# Nanobody design against 30S ribosomal protein S24e

The target is 30S ribosomal protein S24e from a Euryarchaeota archaeon.

Target sequence: MEVIERKENPMLDRVELQFRWDHPDSPTPSLTQMVEATAKAEPGSKKNLIFVKNVNTRFGMARTSGVAIVYGSEESASIEPRYVVERHKAAANSEPEAAVKPPEPPAKPPEAEDQDEEGGGD

Starting nanobody, numbered sequentially along the chain: QVQLVESGGGLVQAGGSLRLSCAASGSIDSILVNGWYRQAPGKERELVAAIGRRNGRTYYADSVKGRFTISRDNAKNTVYLQMNSLKPEDTAVYYCAAVIRYEENLYWGQGTQVTVSS

Computed backbone of the complex, before any changes:
């Protein structure tokens, strides 16, 4: 995820991030993945106060763009339309209390799993 | 819908004070934040101050901190901007604004002129 423009909006108690995500070798990022990437890009933010909108994917370029909104409080987040809140809740329900997962390991190559094949038959 | 009407603008000498008022009507219970913006000629409209309706959170632009105070009178549904130690740079049209629950678009008043002479 690349943040193209960052704008603070003190009236709405939020930060507005215009972003671009190039994924030439990967599927289109999910809503949860964009929220997690936003949390990394905006230190001190909370995932439940992040809302991603205006998502547009250019399939010929494997590029997704959009706006990530980061609120300063739950009270301020009530500005968001209900359907946006529900969309994000549905996307995030699968891991409410997952422990802090370790930072991404440097390097873990995926190749190890490519080759377990065959054994064959029995 | 929310309607906002500003008043209290005028001409004042540098170092002086003015108090702007913004009376709100309509669906006022849905207002989450009130704010004051200003626009000088040839410039973009900028946020000057904001106040949260329930939590009382305030924001001030750096250019006005210590000189301006935003406040709200819930009984009158009116938001005030007390402007002290005014400078010629504060000359602008001042607009009252509000945001309501579940809508991120701002509602605007029609503006009141503040002119600070040196």
């Amino acid at each position: 995820m690349e943040v193209i423009e960052r704008k603070e909006n003190p009236m709405l108690d939020r930060v507005e991030l215009q972003f671009r995500w190039d994924h030439p070798d990967s599927p289109t990022p999910s809503l949860t993945q964009m929220v997690e990437a936003t949390a990394k890009a905006e230190p001190g933010s909370k995932k439940n106060l992040i809302f991603v909108k205006n998502v547009n994917t250019r399939f010929g370029m494997a590029r997704t763009s959009g706006v990530a909104i980061v609120y300063g409080s739950e009270e301020s987040a009530s500005i968001e339309p209900r359907y946006v809140v529900e969309r994000h809740k549905a996307a995030a329900n699968s891991e409410p209390e997952a422990a802090v997962k370790p930072p991404e390991p440097p390097a873990k190559p995926p190749e190890a799993e490519d080759q377990d094949e065959e054994g064959g038959g029995d | 819908q929310v309607q906002l009407v500003e008043s209290g603008g005028g001409l004042v000498q540098a170092g002086g004070s003015l108090r702007l008022s913004c009376a709100a009507s309509g669906s006022i219970d849905s207002i989450l934040v009130n704010g004051w913006y200003r626009q000088a000629p040839g410039k973009e409209r900028e946020l000057v101050a904001a106040i949260g309706r329930r939590n009382g959170r305030t924001y001030y632009a750096d250019s006005v901190k210590g000189r301006f105070t935003i406040s709200r009178d819930n009984a009158k549904n009116t938001v005030y901007l007390q402007m002290n130690s005014l400078k010629p740079e504060d000359t602008a049209v001042y607009y009252c604004a509000a945001v309501i629950r579940y809508e991120e678009n701002l509602y605007w008043g029609q503006g009141t002129q503040v002119t600070v002479s040196s």

Every structure and outcome here is a computational prediction, with no experiment to confirm it.

## R57N in CDR2

Following R57N, the binder is predicted to bind more weakly than the starting design, which remains the template. Arg57 only grazes target Asp13, and Asn57 makes no lasting contact. The long, positive side chain may be useful near that acidic residue even without a firm interaction.

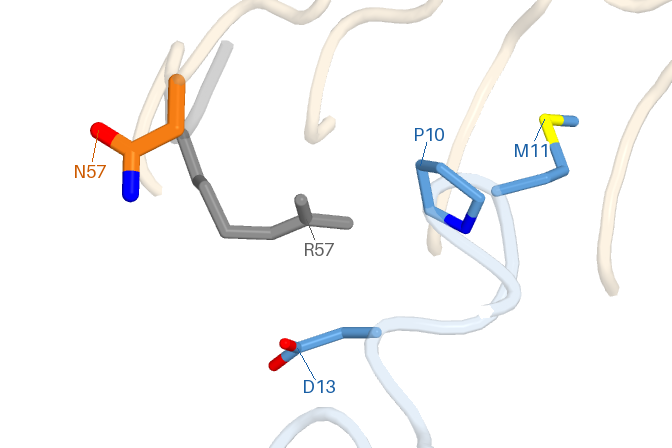
R57N near target Pro10, Met11 and Asp13, with the old side chain gray, the new one orange and target residues blue. Each close-up shows one of several predicted models, with close polar atoms joined by dashes; only those that persist from model to model count as bonds in the text.

## R53V in CDR2

With R53V installed, the nanobody is expected to be a better binder, and this variant becomes the template. Neither Arg53 nor Val53 holds a steady contact with the target, so direct contacts do not explain the gain. An indirect effect on the loop is possible, since binder Arg57 forms a salt bridge with target Asp13 in the new template.

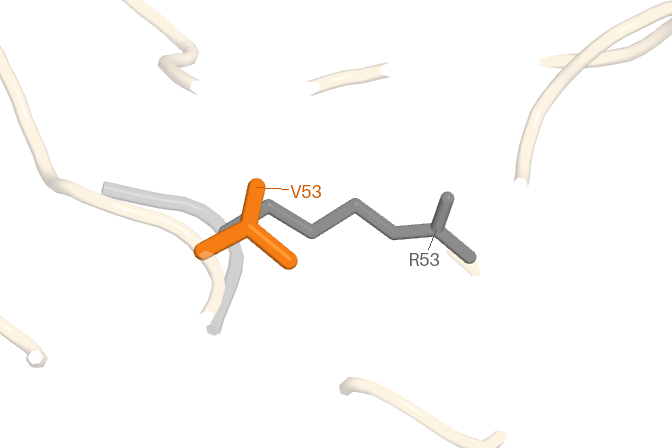
R53V, with no target residue close enough to be drawn.

## G52L in CDR2

The bottom line on G52L is poorer predicted binding, so the template keeps Gly52. Glycine has no stable target contact, while leucine brushes target Asp13 and Ser76. Binder Val99 gains packing against target Met11, but a bulky hydrophobic group beside two polar residues probably costs more than that returns.

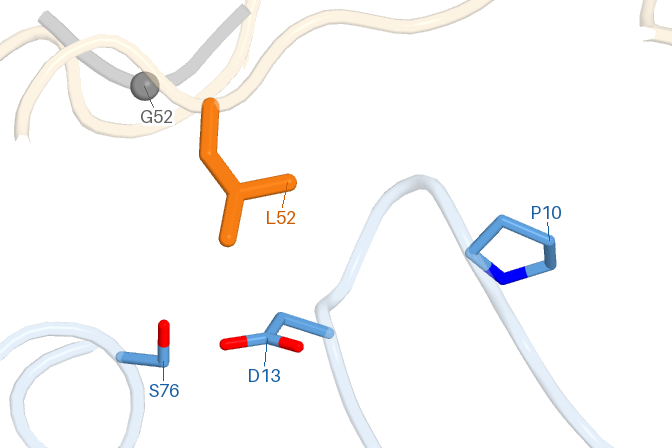
G52L with target Pro10, Asp13 and Ser76.

## R54F in CDR2

The binder with R54F is a weaker predicted hit than the template. Arg54 rests against target Glu75, which phenylalanine hardly reaches. Binder Arg57 also loses its salt bridge to target Asp13, although Val99 picks up target Met11. A flexible, positive side chain seems to suit this acidic neighborhood better than an aromatic ring, and Arg54 stays.

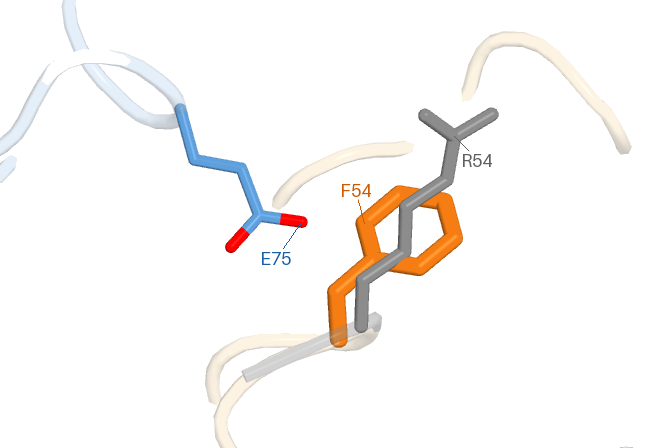
R54F beside target Glu75.

## E104G in CDR3

Following E104G, modelled binding is far weaker, and the change is dropped. Glu104 forms salt bridges with target Arg14 and Lys53, despite lying near the like charge of target Glu80. Glycine trades both for a backbone hydrogen bond with target Ile79, while target Met11 loses binder Ala50 and gains Val99. The two charge pairs appear to outweigh any repulsion, and glycine may also loosen the loop.

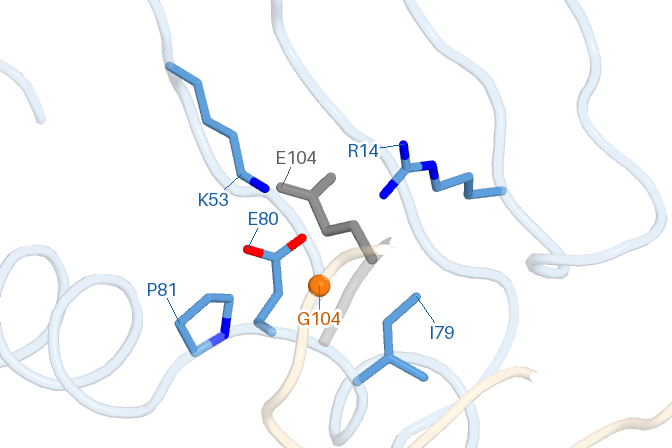
E104G with target Arg14, Lys53, Ile79, Glu80 and Pro81.

## L106Y in CDR3

With L106Y in place, the nanobody is predicted to be a superior binder, and the template now carries both R53V and L106Y. Leu106 contacts only target Met11, whereas the tyrosine lies against Met11 and Leu12. Broader coverage of this hydrophobic loop is a plausible reason for the gain. Shifts elsewhere may contribute: target Glu75 gains packing from binder Leu32 and a salt bridge from Arg101, while binder Arg57 gives up its salt bridge to target Asp13.

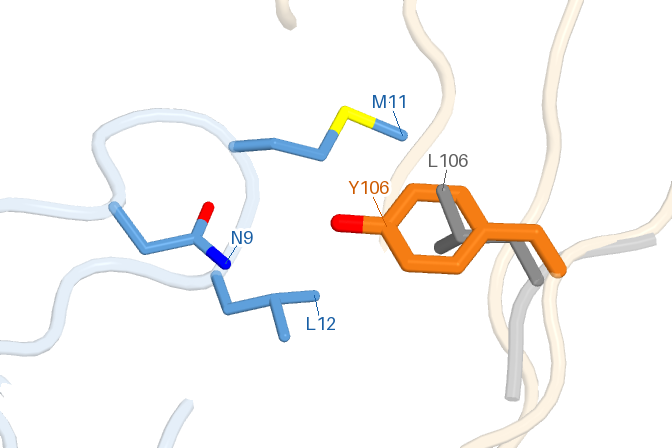
L106Y with target Asn9, Met11 and Leu12.

## V33S in CDR1

For V33S, the computed result is poorer binding, so Val33 is retained. Valine packs against target Met11, while serine hydrogen-bonds to that residue's backbone. Binder Tyr37 also loses Met11, and Leu32 loses target Glu75. Two further polar contacts appear, a salt bridge from binder Arg57 to target Asp13 and a hydrogen bond from Tyr106 to target Asn9. They apparently cannot replace the hydrophobic enclosure of the methionine.

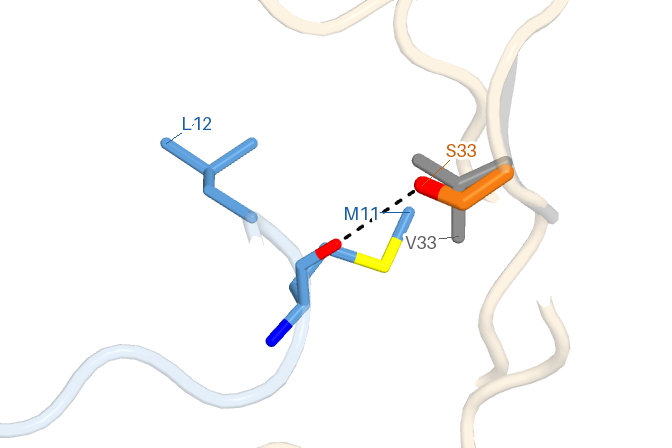
V33S beside target Met11 and Leu12.

## G52L in CDR2, on the current template

The binder with G52L is this time a far weaker predicted hit than the template, and Gly52 again stays. Leu52 only skims target Ser76. Meanwhile binder Arg57 loses the contacts it holds in this template: hydrogen bonds to the backbone of target Pro10 and Met11, and packing against Asp13. Glycine probably leaves room for that arrangement, which could explain the heavier penalty here.

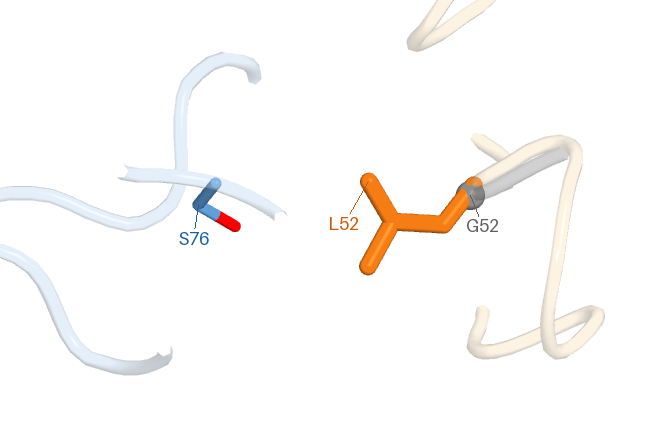
G52L beside target Ser76.

## V99W in CDR3

Following V99W, the nanobody is expected to bind far more weakly, and the template is unchanged. Val99 touches both target Leu12 and Ile79, linking the target's loop and helix. The variant has no reliable modelled pose, so its contacts cannot be read. Tryptophan is probably too large for the space that valine fills.

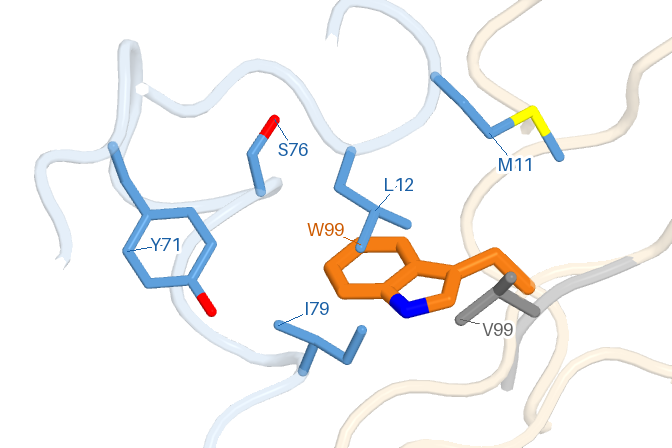
V99W laid onto the template's pose, with target Met11, Leu12, Tyr71, Ser76 and Ile79.

## R57H in CDR2

With R57H installed, the prediction is for an inferior binder, so Arg57 remains. Histidine keeps neither the hydrogen bonds to the backbone of target Pro10 and Met11 nor the packing against Asp13. Binder Leu32 and Arg101 also lose their contacts with target Glu75. The shorter, mostly neutral ring seems unable to deliver hydrogen-bond donors as far as arginine does.

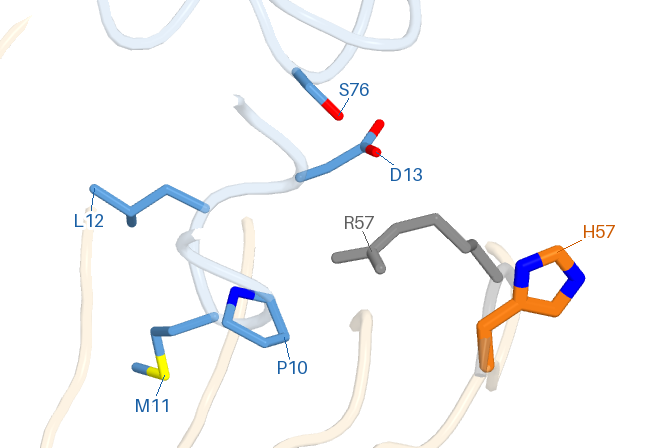
R57H with target Pro10, Met11, Leu12, Asp13 and Ser76.

## E103I in CDR3

The bottom line on E103I is that predicted binding is about the same, and the template keeps Glu103. Both residues make the same backbone-to-backbone hydrogen bond with target Ile79. That bond needs no particular side chain, which likely explains why a charged residue can give way to a hydrophobic one.

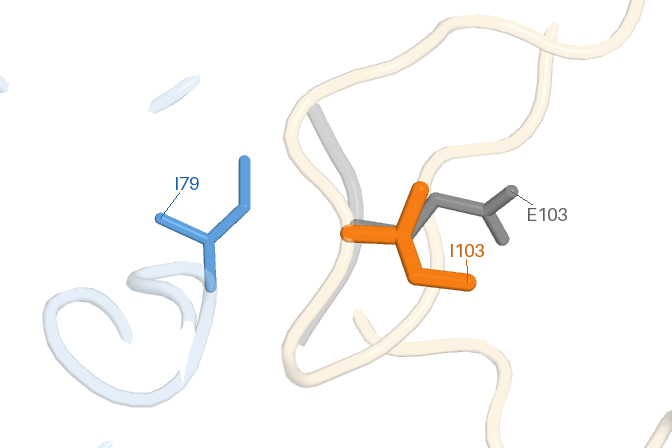
E103I beside target Ile79.

## N34E in CDR1

The binder with N34E is modelled as a comparable hit to the template, and the change is not carried forward. Asparagine and glutamate each make only marginal contact with target Met11. The added charge finds no partner and appears to disturb little.

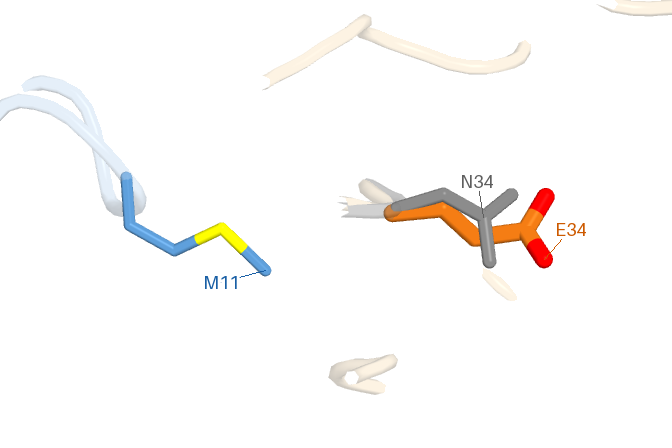
N34E beside target Met11, with the template laid onto the variant's pose.

## E103T in CDR3

Following E103T, the binder is predicted to bind about as strongly as before, so Glu103 stays. Threonine preserves the main-chain hydrogen bond with target Ile79, and binder Arg57 regains a salt bridge to target Asp13 without evident benefit. Acidic, hydrophobic and small polar residues fare alike here, suggesting that the backbone does the work.

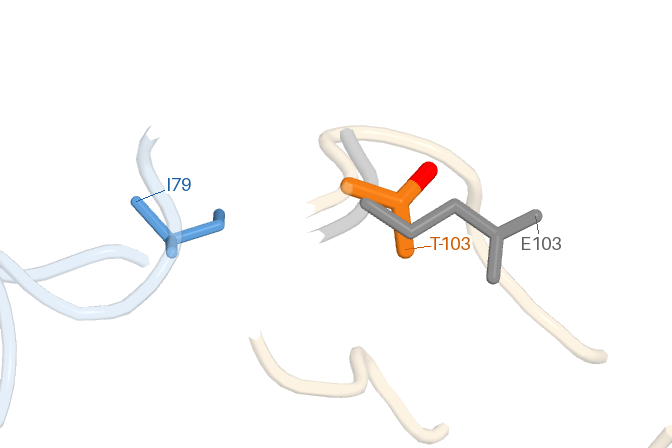
E103T beside target Ile79.

## R57I in CDR2

With R57I in place, the nanobody is expected to be a poorer binder, and the variant is set aside. Isoleucine has no side-chain hydrogen-bond donor and loses arginine's contacts with target Pro10, Met11 and Asp13. Binder Tyr37 also comes away from target Met11, and Leu32 from target Glu75. Asparagine, histidine and isoleucine all fall short, which points to a need for arginine's combination of reach, charge and donors.

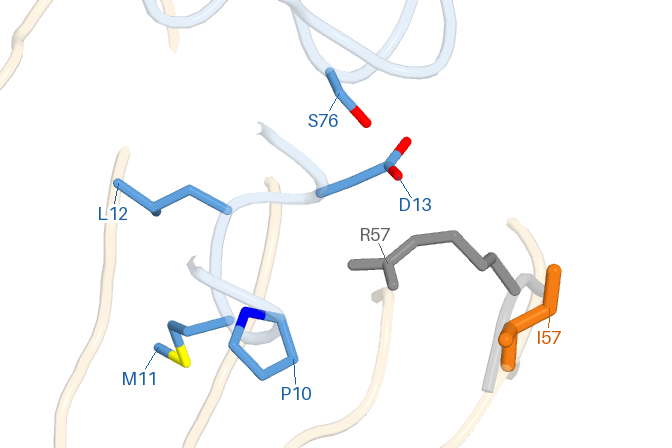
R57I with target Pro10, Met11, Leu12, Asp13 and Ser76.

## N55R in CDR2

On balance, N55R leaves computed binding essentially unaffected, and Asn55 is kept. Asparagine lightly touches target Ser73 and Glu75, while arginine forms a salt bridge with Glu75. Binder Arg54 adds a backbone hydrogen bond to the same glutamate, but Arg101 loses its salt bridge there, and binder Leu32 shifts from target Glu75 to Ser78. The glutamate seems to exchange partners for no net gain.

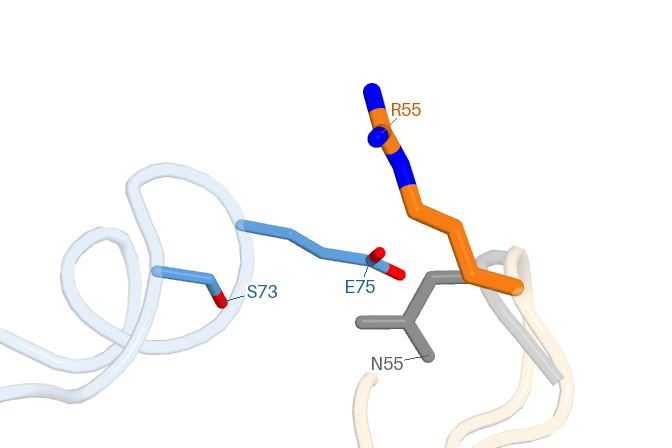
N55R with target Ser73 and Glu75.

## L32K in CDR1

The binder with L32K is a weaker predicted hit than the template, which retains Leu32. Leucine packs against target Glu75 and Ile79. Lysine keeps the Ile79 contact, forms a salt bridge with Glu75 and hydrogen-bonds to target Ser78, but binder Arg101 loses its own bridge to Glu75. The new charge pair may merely replace an existing one while adding the cost of partly burying a lysine.

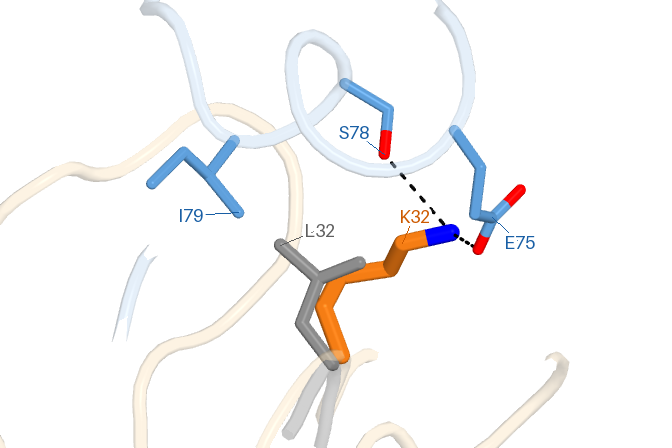
L32K with target Glu75, Ser78 and Ile79.

## V99L in CDR3

Following V99L, predicted binding is far weaker, and Val99 stays. Valine fits against target Leu12 and Ile79, whereas the leucine variant cannot be placed on the target with confidence. Leucine is also hydrophobic, but it is one carbon larger and branches farther from the backbone. Together with V99W, this suggests a tight limit on size and shape.

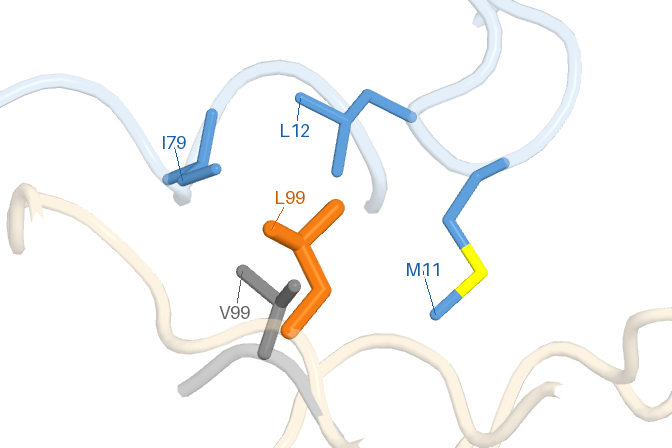
V99L laid onto the template's pose, with target Met11, Leu12 and Ile79.

## The final design

The best design carries R53V and L106Y. It is predicted to bind far better than the starting nanobody, with moderate confidence in the modelled interface.

Final sequence: QVQLVESGGGLVQAGGSLRLSCAASGSIDSILVNGWYRQAPGKERELVAAIGVRNGRTYYADSVKGRFTISRDNAKNTVYLQMNSLKPEDTAVYYCAAVIRYEENYYWGQGTQVTVSS

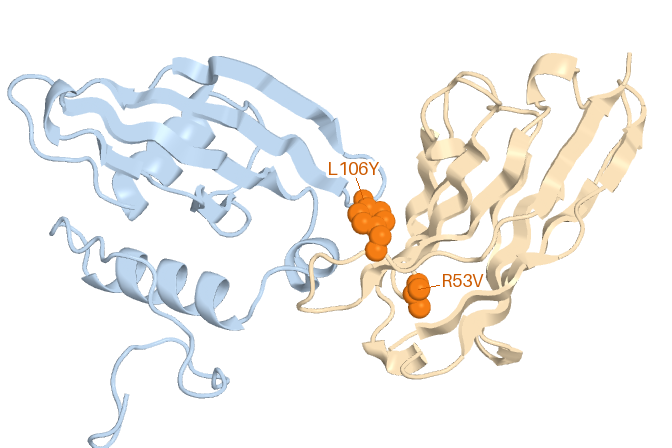
The final complex, with the target pale blue, the binder pale orange and the R53V and L106Y side chains as orange spheres.

## What this target wants from a binder

The predictions favor hydrophobic cover for the target's Pro10–Met11–Leu12 loop. Binder Val33, Tyr37, Leu47, Ala50 and Tyr106 surround the methionine, Leu47 and Tyr59 meet the proline, and Tyr106 extends to the leucine. A compact valine at binder position 99 links this patch to target Ile79, which binder Leu32 also contacts.

Around that core, they favor complementary polar groups: binder Glu104 for target Arg14 and Lys53, binder Arg54 and Arg101 for target Glu75, and binder Arg57 for the loop backbone and target Asp13. The main chain of binder residues 102 and 103 pairs with the target's at Ser78 and Ile79. Binder positions 34, 55 and 103 tolerate the changes tried, and valine is preferred to arginine at 53 for reasons that remain unclear.

The predictions argue against added bulk at binder positions 52 and 99, replacing Arg54, Arg57 or Glu104, and trading hydrophobic residues at 32 or 33 for new polar contacts.